Mutating a minibinder against a blue copper domain protein

The binder covers a surface made mostly of loops, with a short stretch of strand, on a blue (type 1) copper domain-containing protein. Proline, valine and leucine side chains sit there among polar and charged neighbours. All structures and outcomes below come from computation, so they are plausible predictions that no measurement has checked.

Target sequence: MKRLLSFSASVALLAACGGGGTSTPAETLPTGATVIKAVQSLRFDAKTYGPFAAGDIVIGYKNEDSVRHTLIIAKDNTKVPNFKLVIGQNGAVDSGTVTLDAGTYTLLCDVPGHSNMKATLTVE

Starting binder, 71 residues in three helices: SEAELQAFYNAYNQIYERMSARIERERRQQGQPQQQQQSEEDEDRDNRRIERAIKRELRRRYPYYYRRIIG

The predicted pose of the binder on its target:
């Protein structure tokens, strides 16, 4: 037991990659990522996104609106865990990787008052 | 108009900030330390409370933009 107690340091950093909302590559978006935009009137910039290949999907998110927005993903009224992007002001960006099986998902913003902000994400 | 739309967004932000500050103040008055440990259920409850205030005030003050954007 004594030796194994020293493992704590090695993986604290990995919690950042598994946790939703970890993606804070500063003020730039990954090259080649699909970019979803929050736009005026509390909307996403399209009603549908995809199709994406099943597996690891890199999603960028940019605020072109004047209020705070988030991005979460749901399927069958169940939130995909450990994934949430946050863009706090106009011009803010965020990005992250989510692992999805084939299917149809709903993109949502969970900011209070934004419950009609929805889009469809397809994975095949 | 653009000016009225901006006023709508300003009101939205003011209501959000006011409610968030009220909720935080109530937490302190209950003797709870300022911790990040907030359950998902607590966050959902706070968000619903903020949303009700936003909808009530914006529906009254900006009925046109409320209907098109929020409602």
């Amino acid at each position: 037991m004594k030796r194994l107690l020293s493992f704590s340091a090695s993986v604290a950093l990995l919690a950042a990659c598994g946790g939703g909302g970890t993606s804070t590559p500063a003020e730039t978006l990954p090259t080649g990522a699909t970019v979803i935009k929050a736009v005026q009137s509390l909307r996403f910039d399209a009603k549908t996104y995809g199709p994406f290949a099943a597996g690891d999907i890199v999603i960028g998110y940019k605020n072109e609106d004047s209020v705070r927005h988030t991005l979460i993903i749901a399927k069958d009224n169940t939130k995909v865990p450990n994934f949430k992007l946050v863009i706090g002001q106009n011009g803010a960006v965020d990005s992250g990787t989510v692992t999805l099986d084939a299917g149809t998902y709903t993109l949502l913003c969970d900011v209070p008052g934004h419950s009609n902000m929805k889009a469809t994400l397809t994975v095949e | 108009s653009e000016a009225e739309l901006q006023a709508f967004y300003n009101a939205y932000n003011q209501i959000y900030e006011r409610m968030s500050a009220r909720i935080e103040r109530e937490r302190r008055q209950q003797g709870q330390p300022q911790q990040q440990q907030q359950s998902e259920e607590d966050e959902d409850r706070d968000n619903r409370r903020i949303e009700r205030a936003i909808k009530r005030e914006l529906r009254r003050r900006y009925p046109y933009y409320y209907r098109r954007i929020i409602g």

At the start, binder helix 1 lays Tyr9 against target Gln40 and Val67, Tyr12 against target His114, and Tyr16 against target Pro112. Helix 2 gathers around the same proline, and helix 3 reaches target Ser41, Leu42 and Asn116. Each round mutates the working design, the best one so far. Both chains have an Arg68.

Round 1 changes isoleucine 54 to leucine and isoleucine 69 to phenylalanine, and the variant is predicted to bind more strongly than the starting design. Leu54 in helix 2 still meets target Pro112, and Phe69 in helix 3 still covers target Ser41 and Leu42. Binder Tyr9 gains contact with target Asp65 and Ser66, while binder Glu51 leaves the proline. The broader ring may fill its site better, though neither mutation is tested alone. Both carry forward.

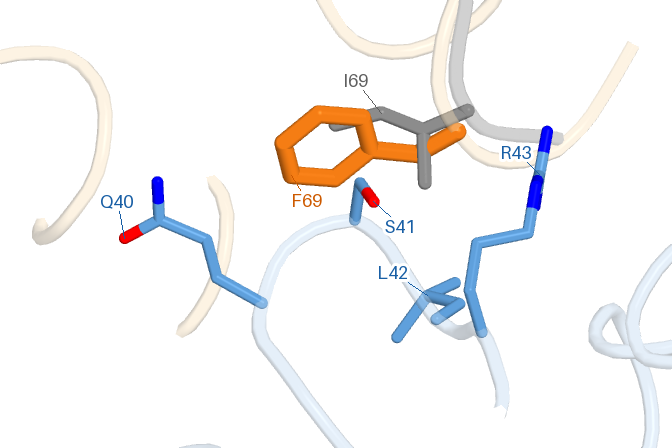
Isoleucine 69 to phenylalanine beside target Ser41, Leu42 and Arg43, with the old side chain gray, the new one orange and target residues blue. Each close-up shows one of several predicted models, with close polar atoms joined by dashes; a bond that most other predictions lack is treated as absent in the text.

In round 2, calculations indicate that leucine 5 to proline with isoleucine 70 to methionine favors complex formation. Leu5 in helix 1 rests on target Gln40, which Pro5 only grazes. Met70 in helix 3 keeps the isoleucine's contact with target Gly113 and its backbone hydrogen bond to target Asn116. These contacts do not explain the gain. Both mutations join the working design.

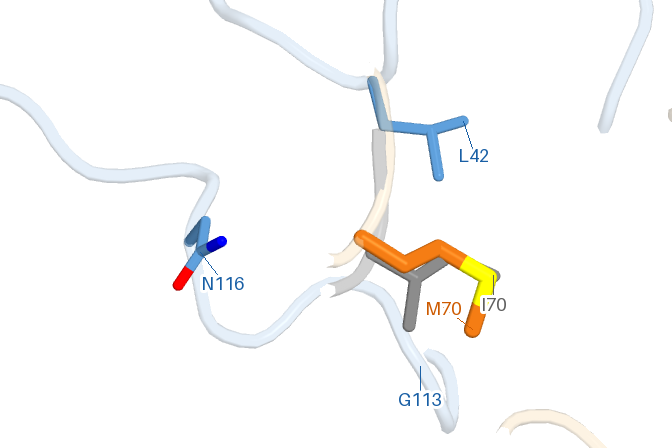
Isoleucine 70 to methionine near target Leu42, Gly113 and Asn116.

Round 3 evaluates glutamate 17 to aspartate, and the prediction is strongly favorable. Glu17 in helix 1 has no lasting partner, whereas Asp17 forms a salt bridge with target Arg68. The binder shifts: its Asn13 hydrogen bonds to the target Ser66 backbone, its Tyr12 meets target Val67, and its Tyr9 trades target Leu42 for Gln40. Since the charge is unchanged, the shorter side chain probably positions the carboxylate better. Asp17 is kept.

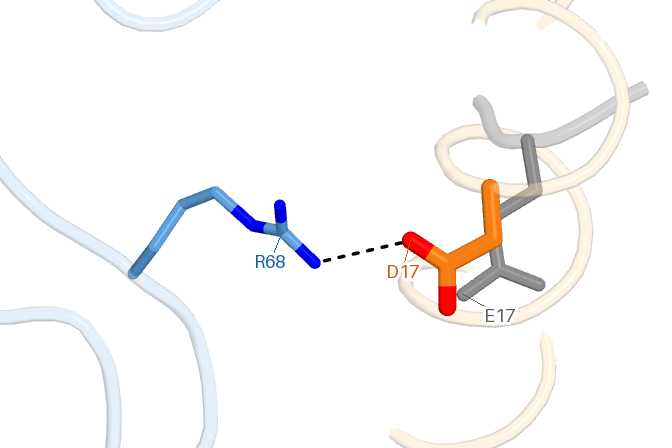
Glutamate 17 to aspartate beside target Arg68.

Round 4 concerns leucine 54 to isoleucine and phenylalanine 69 to leucine: modelled binding worsens sharply. Ile54 hardly reaches target Pro112. Leu69 retains target Ser41 but loses Leu42, along with the backbone hydrogen bond that Phe69 now makes to target Arg43. Binder Tyr9 also lets go of target Gln40 and Asp65. Either mutation could be responsible, and neither is kept.

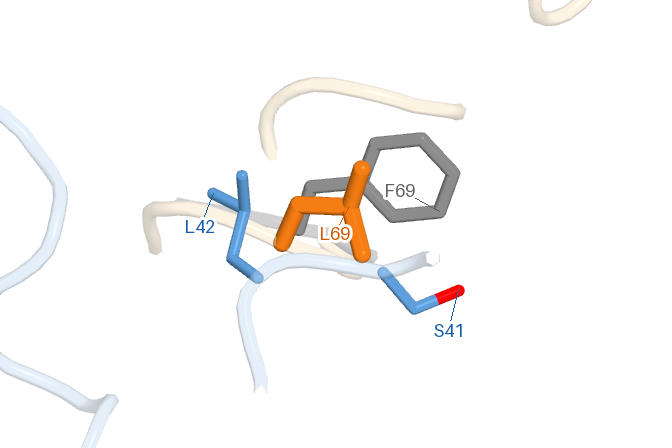
Phenylalanine 69 to leucine near target Ser41 and Leu42, with the old binder overlaid on the new pose.

In round 5 the binder takes tyrosine 16 to glutamate and aspartate 17 to leucine, and predicted binding is impaired. Glu16 takes over the salt bridge to target Arg68, while Leu17 has no stable contact. Tyr16's packing against target Arg68 and Pro112 is gone, suggesting that a relocated charge cannot replace ring and charge together. The working design stands.

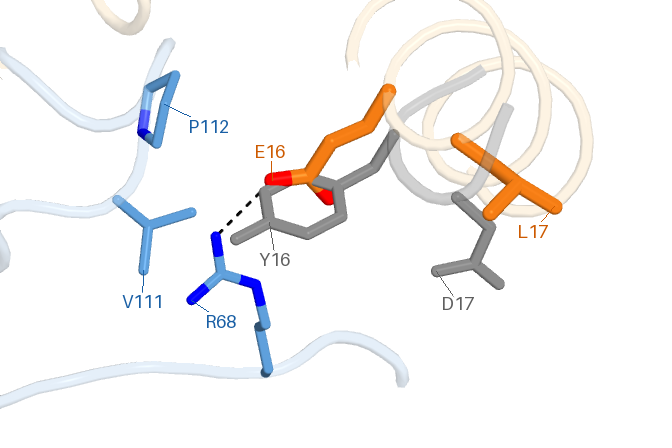
Tyrosine 16 to glutamate and aspartate 17 to leucine near target Arg68 and Pro112.

The round 6 variant, asparagine 47 to valine with phenylalanine 69 to leucine, is expected to bind far less strongly than the working design. Val47 in helix 2 touches target Pro112 as the asparagine does. Leu69 again loses target Leu42 and Arg43, and binder Tyr9 loses target Asp65. The resemblance to round 4 points toward Leu69 without isolating it. Both are dropped.

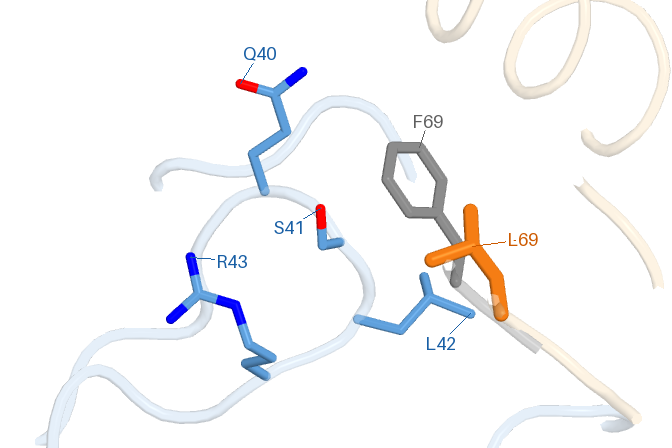
Phenylalanine 69 to leucine beside target Ser41, Leu42 and Arg43.

In round 7, calculations indicate that aspartate 17 to glutamate with glutamate 51 to arginine strongly disfavors the complex. Glu17 forfeits the salt bridge to target Arg68, and Arg51 in helix 2 only brushes target Pro112 and Gly113, where Glu51 packs. Reversing round 3 may be enough to account for the loss, so the arginine's share is unclear. Neither is kept.

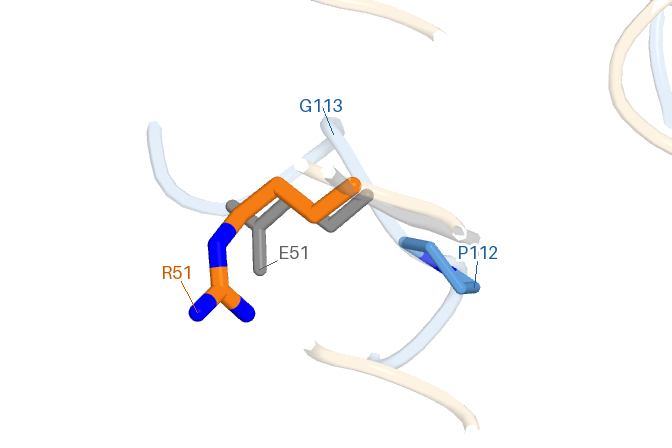
Glutamate 51 to arginine near target Pro112 and Gly113.

Round 8 evaluates glutamine 30 to arginine, and the computed effect is about neutral. The pose shifts, but neither side chain at this helix 1 position holds a contact with the target, which probably explains the tolerance for added charge. Gln30 stays.

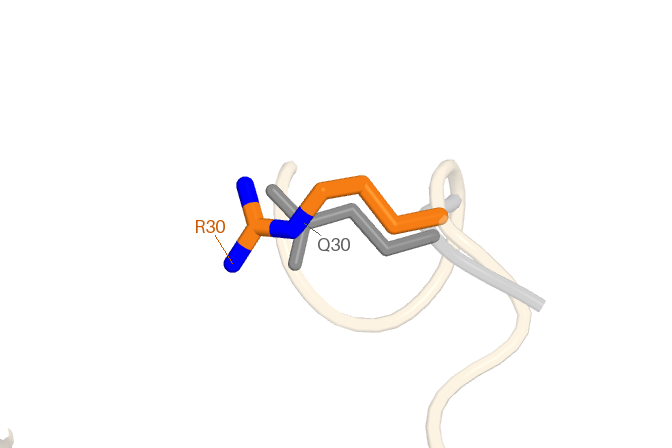
Glutamine 30 to arginine, with the old binder overlaid on the new pose and no target residue near enough to draw.

Round 9 concerns binder arginine 68 to glutamate and phenylalanine 69 to glutamate: predicted binding worsens. Both helix 3 positions lose their backbone hydrogen bonds to target Arg43. Glu69 hydrogen bonds to target Ser41 but gives up Leu42, and in the shifted pose binder Tyr9 loses its hydrogen bonds to target Ser41 and Asp65. A carboxylate is plausibly a poor cover for leucine. The pair is discarded.

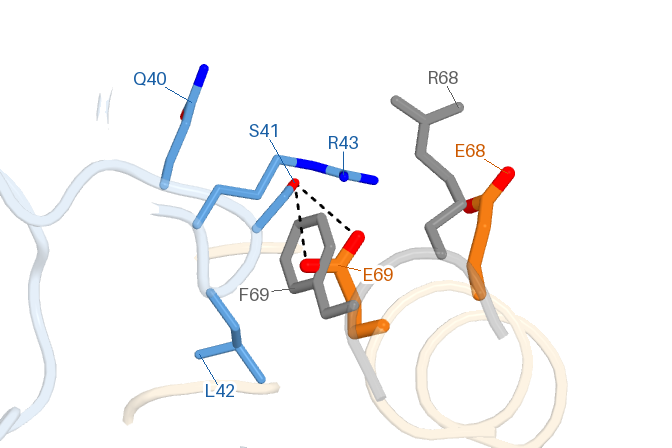
Binder arginine 68 and phenylalanine 69, each to glutamate, near target Ser41, Leu42 and Arg43.

In round 10 the binder takes tyrosine 16 to tryptophan and methionine 70 to leucine, and a large predicted impairment follows. In the working design, Tyr16 lies against target Arg68 and Pro112, and Met70 against target Gly113. The variant cannot be placed reliably, so contacts offer no explanation, and it is set aside.

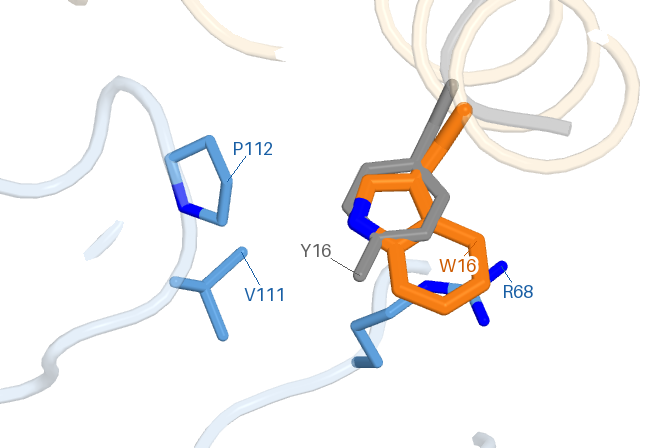
Tyrosine 16 to tryptophan, shown with target Arg68, Val111 and Pro112.

The round 11 variant, tyrosine 16 to histidine with glutamate 51 to valine, is predicted to bind much more weakly than the working design. Both original residues touch target Pro112, from different helices. Smaller replacements might leave it less enclosed, but the new pose is too uncertain to tell. Neither is adopted.

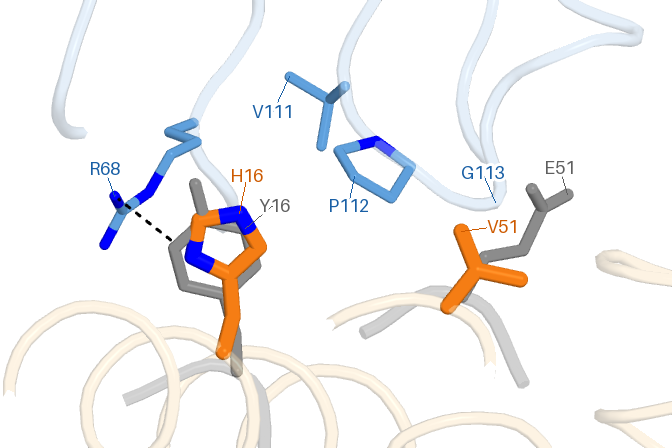
Tyrosine 16 to histidine and glutamate 51 to valine, shown with target Arg68, Pro112 and Gly113.

In round 12, calculations indicate that glutamate 51 to serine with leucine 54 to histidine heavily disfavors the complex. No dependable pose emerges. Both helix 2 residues normally lean on target Pro112, whose nonpolar ring may be poorly served by a short serine and a polar histidine. The working design is unchanged.

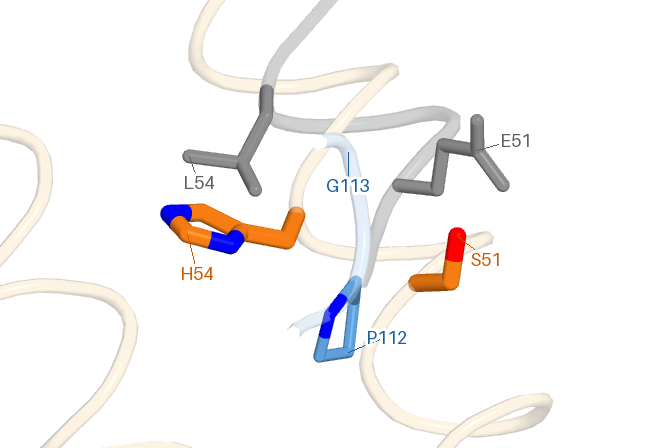
Glutamate 51 to serine and leucine 54 to histidine, shown with target Pro112 and Gly113.

Round 13 evaluates tyrosine 16 to alanine, and the prediction is very unfavorable. Ala16 holds neither target Arg68 nor Pro112. Binder Tyr9 loses target Gln40 and its bond to Ser41, and binder Tyr12 loses target Val67. A new hydrogen bond from binder Glu51 to target Ser115 does not compensate. This single mutation suggests that the ring both packs and steadies its helix 1 neighbours. Tyr16 stays.

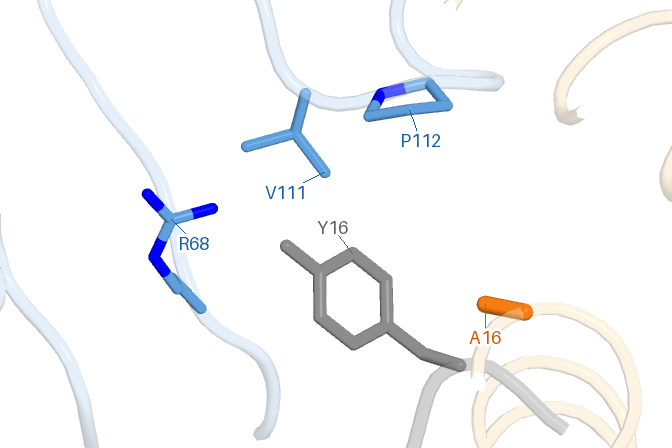
Tyrosine 16 to alanine near target Arg68, Val111 and Pro112.

Round 14 concerns tyrosine 9 to methionine: computed binding worsens greatly. Tyr9 contacts target Gln40, Asp65, Ser66 and Val67, and hydrogen bonds to Asp65 and the target Ser41 backbone. Met9 touches target Ser41, Leu42 and Val67 but makes neither bond, although binder Gln6 gains one to target Ser66. Nonpolar packing alone appears insufficient here, and Tyr9 is retained.

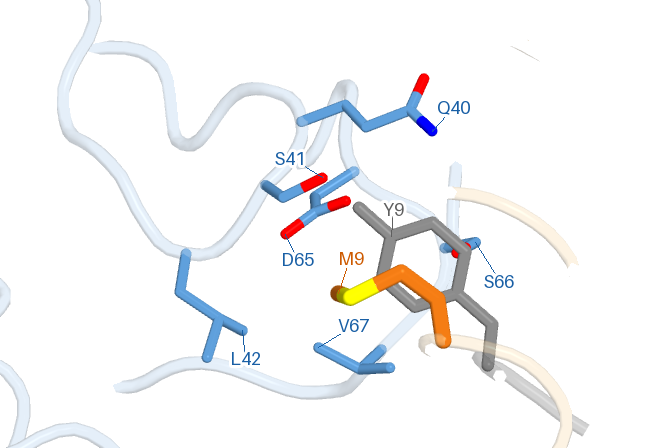
Tyrosine 9 to methionine among target Gln40, Ser41, Asp65 and Val67.

In round 15 the binder takes asparagine 13 to tyrosine and isoleucine 50 to valine, and modelled binding is severely impaired. Tyr13 keeps target Val67 but loses the hydrogen bond to the target Ser66 backbone, while Val50 still meets target Pro112. As the pose moves, binder Glu51 gains hydrogen bonds and binder Tyr9 loses several contacts. Extra bulk at position 13 may displace helix 1, though the valine could contribute. Both are dropped.

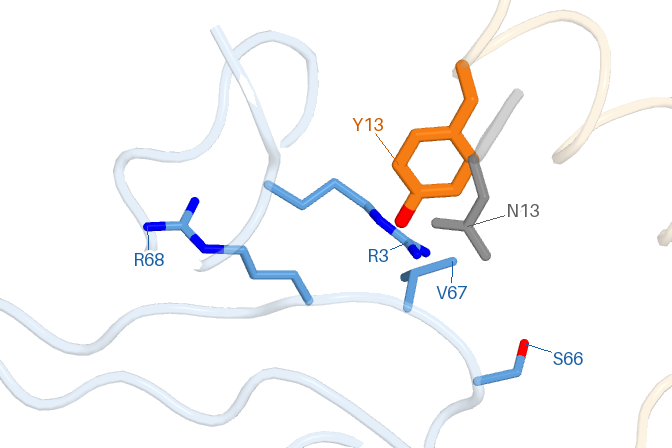
Asparagine 13 to tyrosine near target Ser66, Val67 and Arg68.

The round 16 variant, tyrosine 12 to leucine with leucine 54 to lysine, is expected to bind far more weakly than the working design. Tyr12 lies on target Val67 and His114, hydrogen bonding to that histidine and the target Pro112 backbone. A leucine side chain cannot make those bonds, and Lys54 would bring charge toward the proline. Without a trustworthy pose, both explanations are tentative. Neither mutation is kept.

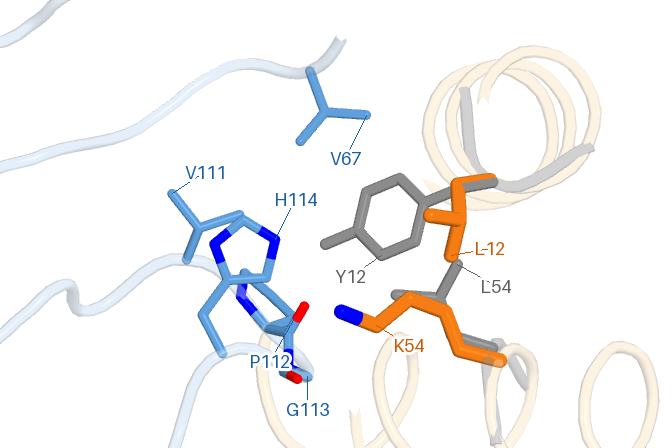
Tyrosine 12 to leucine and leucine 54 to lysine, overlaid on the earlier pose near target Val67, Pro112 and His114.

In round 17, calculations indicate that tyrosine 9 to isoleucine strongly disfavors the complex. Of the tyrosine's partners, Ile9 keeps only target Val67, which binder Tyr12 loses. The shifted pose brings binder Glu4 to target Gln40 and Ser41. As with methionine, an aliphatic chain seems unable to replace the ring and hydroxyl, so Tyr9 remains.

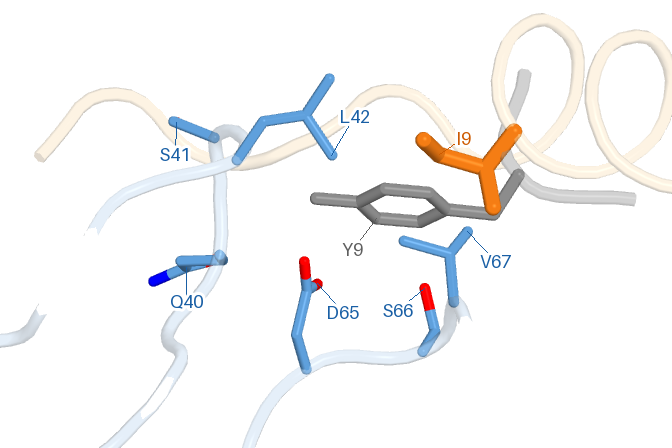
Tyrosine 9 to isoleucine among target Gln40, Ser41, Asp65 and Val67.

Round 18 evaluates leucine 54 to phenylalanine with binder arginine 68 to histidine, and the prediction is highly unfavorable. Phe54 still contacts target Pro112, while His68 loses the backbone bond to target Arg43 and merely skims target Asn116. The binder moves, and its Glu51 bonds to the target Gly113 backbone. Crowding at position 54 or the lost bond could be the cause. The working design stands.

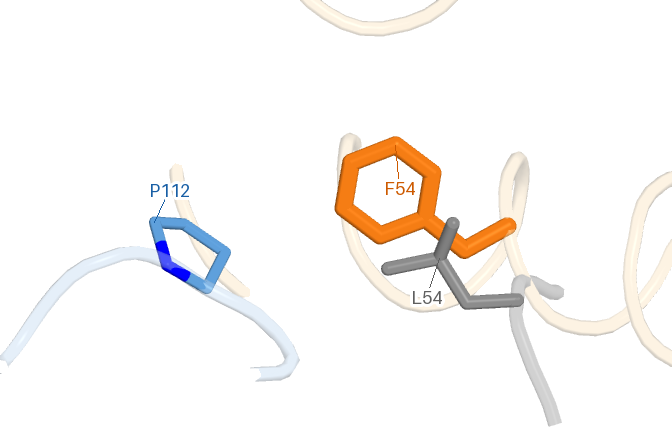
Leucine 54 to phenylalanine beside target Pro112.

Round 19 concerns asparagine 47 to histidine and leucine 54 to histidine: predicted binding falls steeply. Both positions leave target Pro112 as the pose changes. His47 reaches target Leu42, Val67, Gly113 and His114, hydrogen bonding to the last, while His54 has no lasting partner. Binder Tyr9 loses its hydrogen bonds, so the new contacts seem to come at the expense of better ones. Neither mutation is kept.

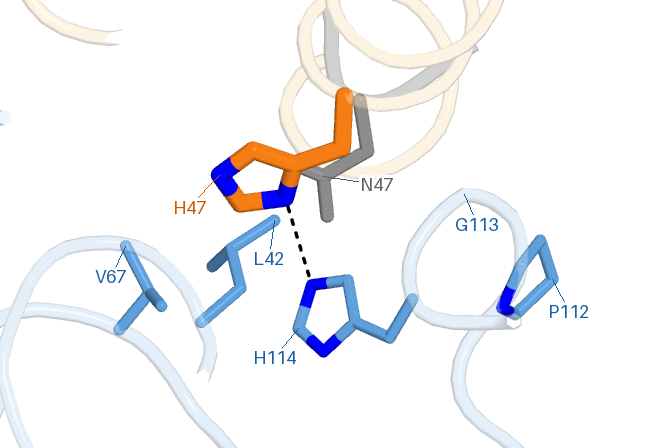
Asparagine 47 to histidine near target Leu42, Val67, Pro112 and His114, with the old binder overlaid on the new pose.

The best design overall is the one from round 3, carrying Pro5, Asp17, Leu54, Phe69 and Met70. Its interface is modelled with confidence, and it is predicted to bind far better than the start.

Final binder: SEAEPQAFYNAYNQIYDRMSARIERERRQQGQPQQQQQSEEDEDRDNRRIERALKRELRRRYPYYYRRFMG

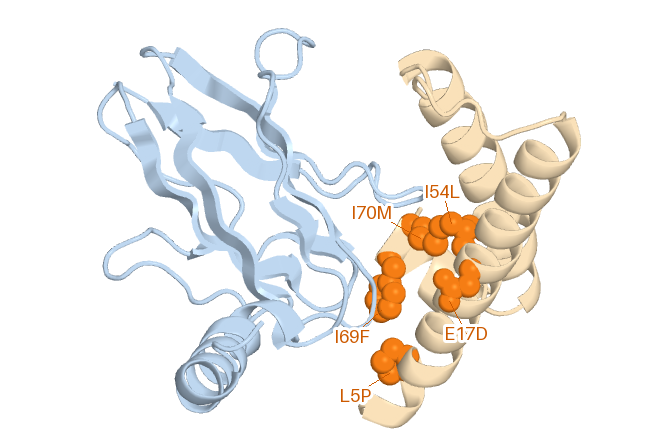
The whole final complex, with the target pale blue, the binder pale orange and side chains that differ from the start as orange spheres.

For this target, the predictions favor a row of tyrosines on binder helix 1. Tyr9 links target Ser41 and Asp65, Tyr12 bonds to target Pro112 and His114, and Tyr16 spans target Arg68 and Pro112. Short polar residues accompany them: Asn13 for the target Ser66 backbone, and Asp17, in preference to glutamate, for target Arg68. Single mutations support the choices at positions 9, 16 and 17, while the rest depend on contacts and paired changes.

On helix 2, the predictions favor surrounding target Pro112 with binder Asn47, Ile50, Glu51 and a medium-sized nonpolar Leu54. On helix 3, they favor an aromatic Phe69 over target Ser41 and Leu42, with nearby backbone hydrogen bonds to target Arg43 and Asn116. They count against replacing the tyrosines, lengthening the acid at 17, placing polar or bulky groups at 54, or giving up the ring at 69, even when fresh contacts appear elsewhere.